The target is an SRPBCC family protein, with this sequence: MYHFEKSVIMNCPIERAFAFHTDTNNLKLISPSSVKTEIIKIELPMVLNSEVELDVTQFGIFKSYWKVKITQYKENEVIGDYMLKGPFKYWYHRHCFDTQAGKTIMTDRIDYKLPFGFLGDIAYALFAKKMIEKMFEFRHKKTKEILESKN

We start from this minibinder: MSEEEIRELEEYIENLKRALRDVGRGPFNARAFREPFGIDEAISLDDITRMMAAALAAAIRKLEYRLRRARRARRARQ

The predicted pose of the binder on its target:
């Protein structure tokens, strides 16, 4: 089991940051150009037990289907996305929200297991880790730009 | 390895084979691949594409070997 965590501080109300993450259509606004996301099915408003289906293409050649269920939901605190089907053996993504000194702290926490990526395949594990790091680095930059800009 | 796990491995291998067929046909974005891994600018986009093809071929061979071993082990139990 691998763990990833990254935080970003944003100068916006926590309610605004939380609401942004309840609409999966916003995912395309914060995804890097290396990742193309197509929503197959979405249940809105996004609440506990809502499901989302996506087609994701990375680098133009790695295509994957994702089915995700919201298994944790507490307004302005956490949204937990559990992968029911997808390219990982296990994937659970928590969007965590808190306030500090009048600003919003958003933390992405991901617990994951690699598909058929066995214990002896360190190169594959480092590749997956780097891809996740770069994806969330980009997502946090874009999310901050959007939420702080009011424009 | 269970029957379901074998089927999942078969599907995964087929997905990699599809990606390998696509690598040289135009959809592979070697430029977008360079950036997150900090690949030296002296390494051409064509070289990155060839490296991807080689890596996919190697991964497929490794997984096919594992699949054959799993199938053999299951037949031996029957």
């Amino acid at each position: 089991m691998y763990h990833f965590e990254k935080s970003v501080i944003m100068n916006c109300p926590i309610e605004r940051a939380f609401a942004f993450h309840t609409d999966t259509n916003n995912l395309k606004l914060i995804s890097p150009s290396s990742v193309k996301t197509e929503i197959i099915k979405i249940e809105l408003p996004m609440v506990l037990n809502s499901e989302v289906e996506l087609d994701v293409t990375q680098f133009g050649i790695f295509k994957s289907y994702w089915k995700v269920k919201i298994t944790q939901y507490k307004e302005n605190e956490v949204i937990g996305d559990y992968m029911l089907k997808g390219p990982f053996k296990y994937w659970y993504h928590r969007h965590c929200f808190d306030t500090q000194a009048g600003k919003t702290i958003m933390t992405d926490r991901i617990d994951y297991k690699l598909p058929f990526g066995f214990l002896g395949d360190i190169a594959y594990a480092l590749f997956a880790k780097k891809m996740i790091e770069k994806m969330f680095e980009f997502r946090h930059k874009k999310t901050k730009e959007i939420l702080e800009s009011k424009n | 390895m269970s029957e379901e796990e074998i089927r999942e491995l078969e599907e995964y291998i087929e997905n990699l084979k599809r990606a390998l067929r696509d690598v040289g046909r135009g959809p592979f974005n070697a430029r977008a691949f360079r950036e997150p891994f900090g690949i030296d600018e002296a390494i051409s986009l064509d070289d990155i594409t060839r490296m991807m093809a080689a890596a996919l071929a190697a991964a497929i061979r490794k997984l096919e070997y594992r699949l054959r071993r799993a199938r053999r082990a299951r037949r031996a139990r029957q």

Every structure and every effect described here is a computed prediction, and none has been confirmed by experiment.

Our first candidate, P36D+F37L, should bind the target far more avidly than the starting design. Both swaps sit in the binder's second helix. P36 rested against target K134, whereas the aspartate hydrogen-bonds to target S34, something a proline side chain cannot do, and lies against target F59. Next door, the smaller leucine keeps target F127 and M131 but lets go of K130. Farther off, binder K62 trades its salt bridge with target D121 for contact with F118. We cannot divide the credit between the swaps, and both go into the working design, our best so far.

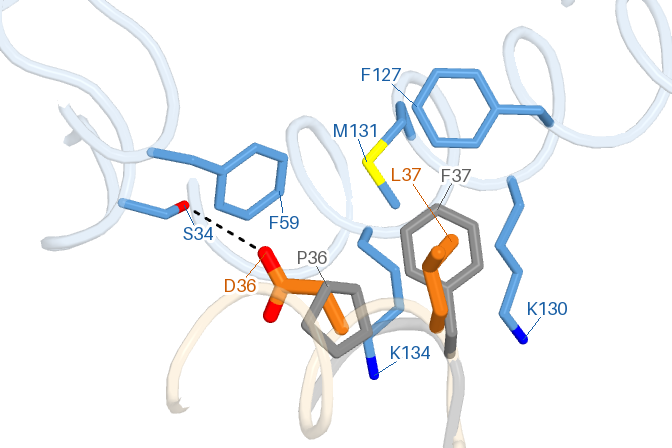
P36D+F37L beside target S34, F59, F127, K130, M131 and K134, with old side chains gray, new ones orange and target residues blue. In every panel, a dashed line is a polar contact in that particular model; the text goes by what most predictions agree on, which may be fewer bonds.

The A32V+A59Y candidate probably binds much less strongly. Binder A32, in the second helix, sat against target S34 and F59, and binder A59, in the third, against target F118. With both enlarged, no reliable placement of the binder emerges. Crowding is a reasonable guess, but we cannot say at which site, and we keep both alanines.

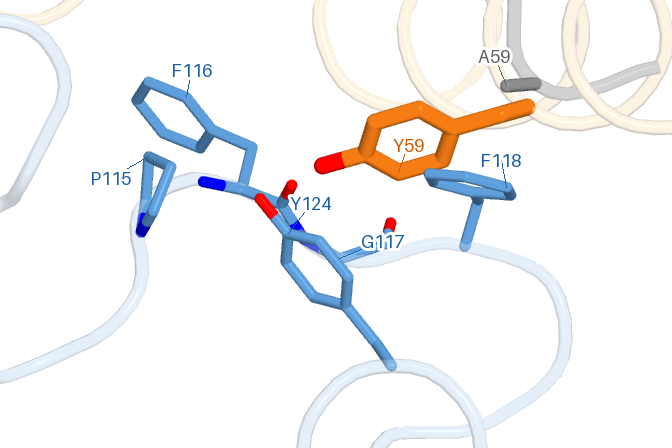
A59Y, laid onto the earlier design's pose, with target P115, F116, G117, F118 and Y124.

Against the target, Y12F+R66L is predicted to perform on par with the working design. In the first helix, binder Y12 touched target P115 and F116 and hydrogen-bonded to Y124. Phenylalanine lacks the hydroxyl for that bond and simply leans on F116 and Y124. In the third helix, R66 only grazed target F116 and G117, while the leucine finds target L119. The changes may be minor or may cancel, and neither is kept.

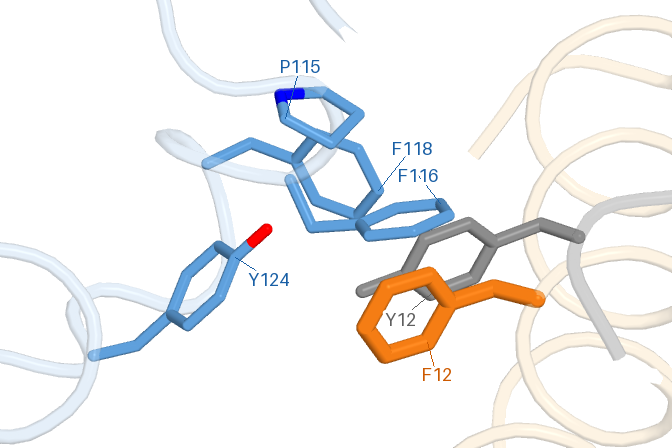
Y12F with target P115, F116, F118 and Y124.

For A59L+K62R, the modelled interface binds about the same. Both binder positions, in the third helix, lay against target F118. The leucine now has no lasting partner, while the positively charged arginine forms a salt bridge with target D121. Perhaps the charge pair makes up for the lost packing. The working design stands.

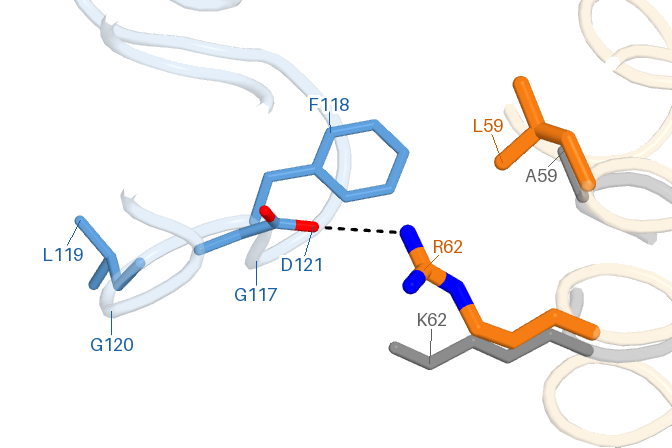
A59L+K62R with target G117, F118, L119, G120 and D121.

After S44D, predicted binding is essentially unchanged. This position lies in a binder loop, where neither serine nor aspartate holds on to the target. The added charge presumably has little to act on, and we stay with serine.

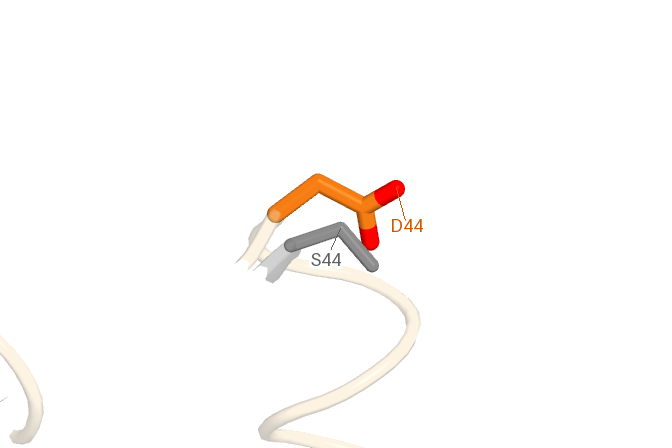
S44D, with no target residue near enough to draw.

Next comes F28D, and the computed verdict is a greatly impaired binder. From the loop ahead of the second helix, binder F28 pressed against target F59 and I61, and the aspartate settles on neither. Its neighbour N29 loses its backbone-to-backbone hydrogen bond with target F59, though it finds another bond to that backbone. Binder A32 and M52 also lose packing, and new contacts from Y12 and L16 to target F62 do not rescue the candidate. A small charged group appears ill suited to this oily patch, so F28 stays.

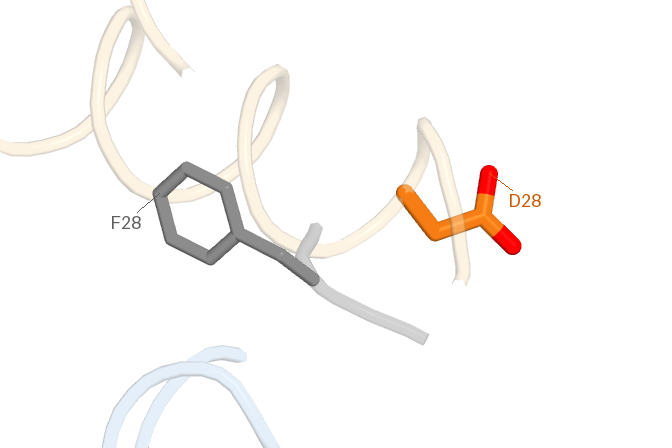
F28D, with the old binder laid onto the new pose and no target residue near enough to draw.

The E11D candidate should bind the target much as the working design does. Binder E11, in the first helix, only brushed target K85. Aspartate keeps the charge on a shorter chain and makes no consistent contact, which suggests that the encounter mattered little. We leave this swap behind.

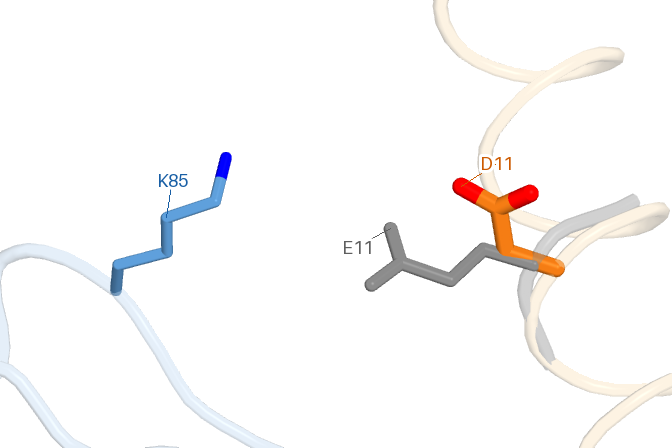
E11D with target K85.

The F28I candidate probably binds far less strongly. Isoleucine is hydrophobic, yet it only skims target F59, where the ring engaged both F59 and I61. Once again binder N29 loses its backbone pairing with target F59, and binder M52 comes away from target F62. Binder K62 regains its salt bridge to target D121, to no avail. We can infer that greasiness alone is not enough, and that the reach and flat face of phenylalanine help seat this loop. We keep F28.

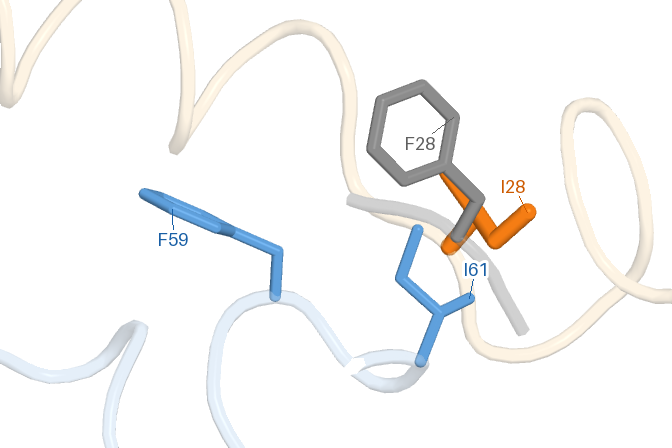
F28I with target F59 and I61.

Against the target, E8M+M52F is predicted to perform far worse than the working design. Binder E8, in the first helix, had a salt bridge with target K89, which methionine cannot make. M52, in the third helix, fitted its flexible chain against target I61 and F62, where a rigid ring may be too bulky. The new complex is too uncertain to test either idea, and both swaps are dropped.

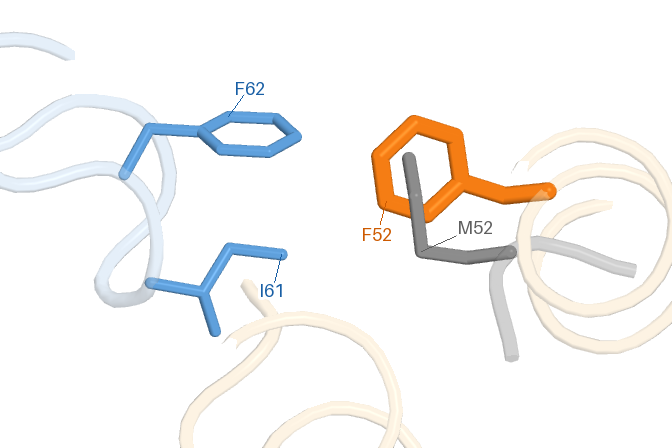
M52F with target I61 and F62.

With Y12F+L37F, the interface is expected to bind about as well as before. Binder F12 keeps target P115 but gives up F116 and the hydrogen bond to Y124. The ring restored at binder position 37 reaches target F59 and K130 as well as F127 and M131. Elsewhere, binder M1 and E5 meet target F116, and D36 meets target K134. All this extra contact brings no net gain, and position 37 seems to accept either hydrophobic residue. We carry on with Y12 and L37.

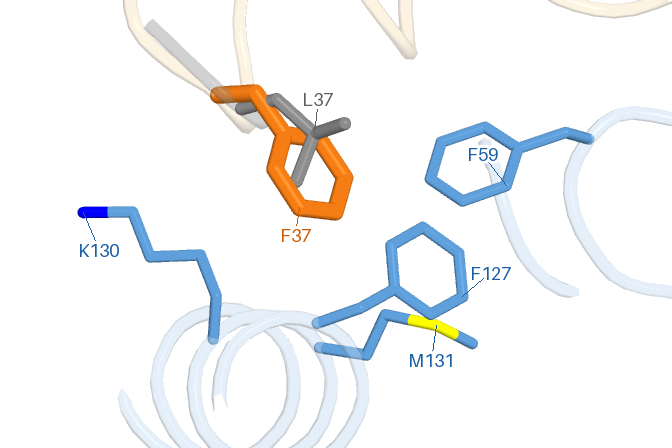
L37F with target F59, F127, K130 and M131.

After D22P+K62T, predicted binding is sharply reduced. Proline at binder position 22 still touches target I61, as the aspartate did, while threonine at 62 leaves target F118 and scarcely reaches L119. Those contacts hardly explain so large a drop. Proline lacks the backbone hydrogen a helix uses, and branched threonine is a poor helix former, so strain in the first or third helix is plausible. Neither swap is kept.

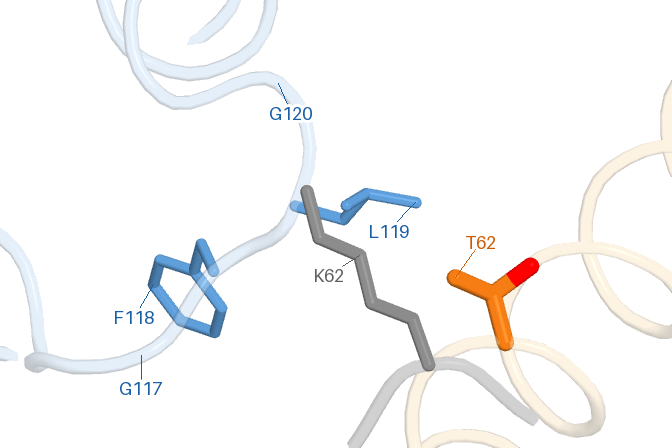
K62T with target G117, F118, L119 and G120.

For E11Q+A59L, the computed verdict is a roughly equivalent binder. Glutamine loses the faint contact that binder E11 had with target K85. This time the leucine stays against target F118, as the alanine did, while binder K62 moves from F118 to a salt bridge with target D121. Binder position 59 apparently has room for leucine, with no evident benefit, and the working design stays as it is.

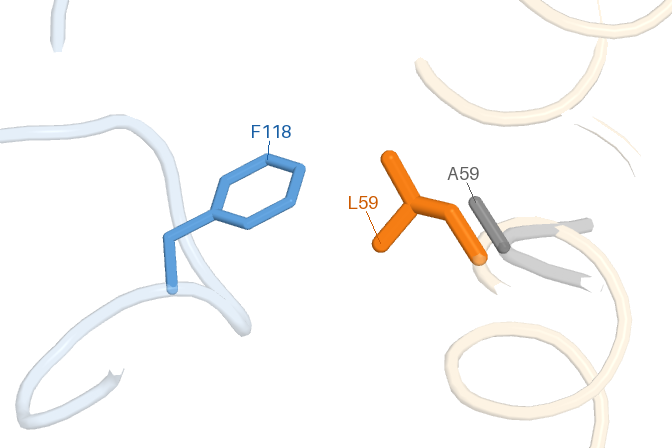
A59L with target F118.

The P27K candidate should bind the target more avidly than the working design. The swap sits in the binder loop just before F28. Proline and lysine alike only brush target F59, G60 and I61, and binder K62 loses its contact with target F118, so the contacts do not explain the gain. Removing proline's backbone restriction might let the loop settle more comfortably. P27K joins the working design.

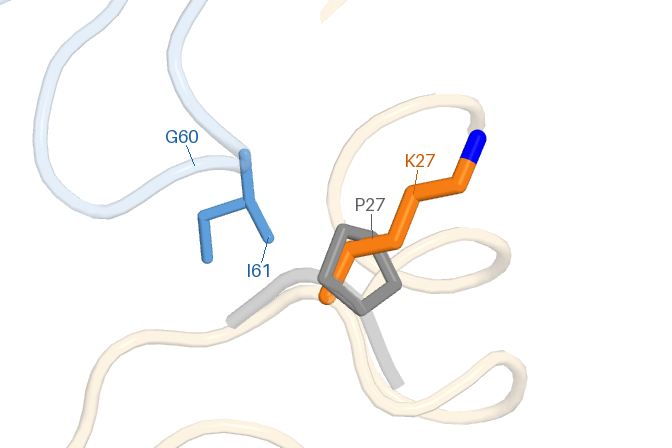
P27K with target G60 and I61.

The F28H+L56Y candidate probably binds much less strongly. Histidine, a smaller and more polar ring, keeps target I61 but loses F59. In the third helix, L56 lay on target F62, and the tyrosine lies on I61 instead. Binder Y12 and N15 pick up target F62, but E8 loses its salt bridge to target K89, V23 leaves target I61, and F33 leaves target F127. The result fits the other swaps at binder position 28, although the tyrosine may share the blame. We take neither.

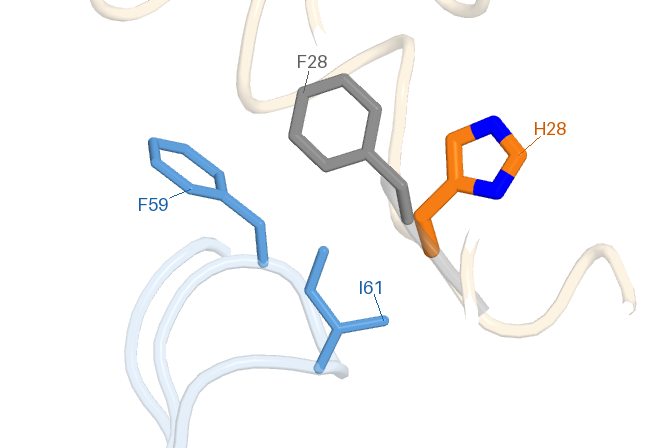
F28H with target F59 and I61.

Against the target, N29F+F33Y is predicted to fare far worse than the working design. Binder N29, in the loop, lay against target F59 and paired with its backbone, while F33, in the second helix, contacted target F59 and F127. The candidate has no trustworthy bound arrangement to inspect. A bulky ring might disturb the loop, or a hydroxyl might be unwelcome among the target's aromatic rings. Both original residues stay.

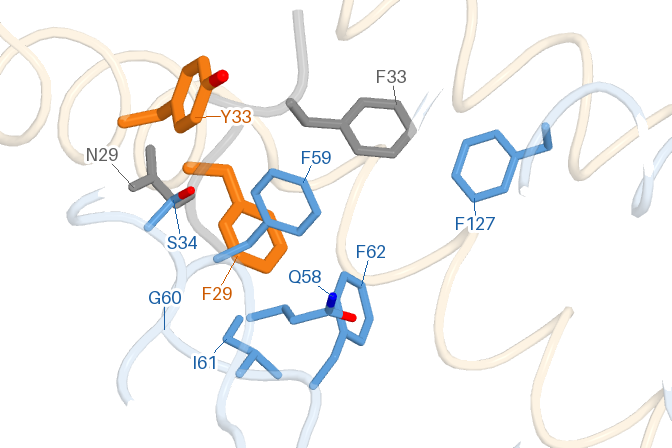
N29F+F33Y with target S34, Q58, F59, G60, I61, F62 and F127.

For D22Q+D36E, the modelled interface binds much as it did. Glutamine at binder position 22 touches target I61 just as aspartate did, so the charge there seems dispensable. Glutamate at 36 preserves the hydrogen bond to target S34 but leaves F59, and binder L37 slips off target F127. These modest shifts appear to be tolerated, and we pass over both swaps.

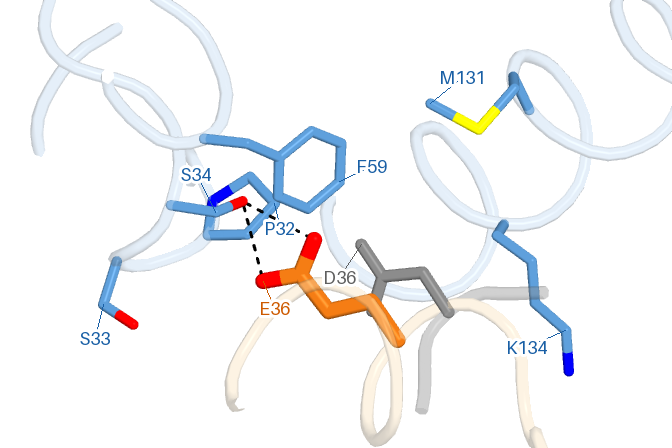
D36E with target P32, S33, S34, F59, M131 and K134.

After D22G+D36F, predicted binding is improved. Glycine, having no side chain, all but gives up target I61. At binder position 36, phenylalanine forfeits the hydrogen bond to target S34, keeps F59, and spreads onto P32, M131, K134 and M135. In the third helix, binder K62 pairs with target D121 and L63 meets target F118, while elsewhere binder Y12, A32 and L37 shed some packing. Covering a largely nonpolar patch with a ring is an appealing explanation, but no candidate separates the two swaps. Both are carried forward.

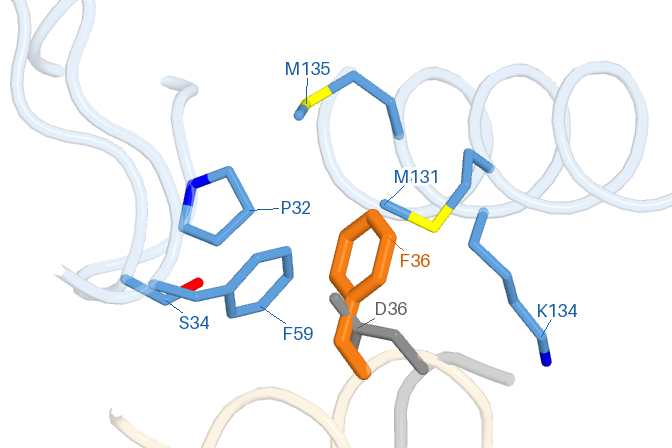
D36F with target P32, S34, F59, M131, K134 and M135.

That makes the best design of the series D22G+P27K+P36F+F37L relative to the start. It is predicted to bind far better than the starting design, and its interface is modelled with confidence.

Here is its sequence: MSEEEIRELEEYIENLKRALRGVGRGKFNARAFREFLGIDEAISLDDITRMMAAALAAAIRKLEYRLRRARRARRARQ

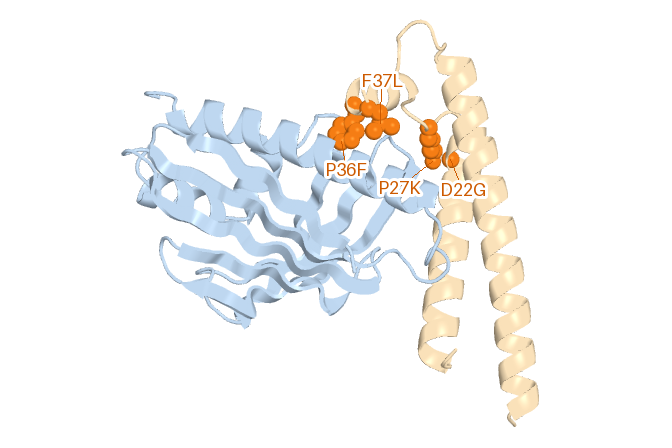
The whole final complex, with the target pale blue, the binder pale orange and the side chains that differ from the start as orange spheres.

So what does this target want? The predictions favor hydrophobic cover for target F59, I61 and F62. The clearest preference is for phenylalanine at binder position 28, where both aspartate and isoleucine are very costly. Beside it, binder N29 pairs with the target backbone, and A19, V23, A32, F33, M52 and L56 complete the nonpolar surround. In the second helix, the best design offers an aromatic ring at 36 to the patch around target M131 and M135, and leucine at 37, where phenylalanine also seems acceptable. In the loop, lysine is favored over proline at binder position 27.

The target loop from P115 to F118 is met by binder residues including L9, Y12, A59 and L63, and salt bridges join binder E8 to target K89 and binder K62 to target D121. Several swaps facing that loop make little difference, as do those at the peripheral binder positions 11 and 44.

Above all, the predictions argue against replacing binder F28. They also advise caution over added bulk at binder positions 29, 32, 33, 52 and 56, tyrosine at 59, loss of the charge at 8, and proline at 22 or threonine at 62. Each of those warnings comes from a pair of swaps, so either partner could be responsible.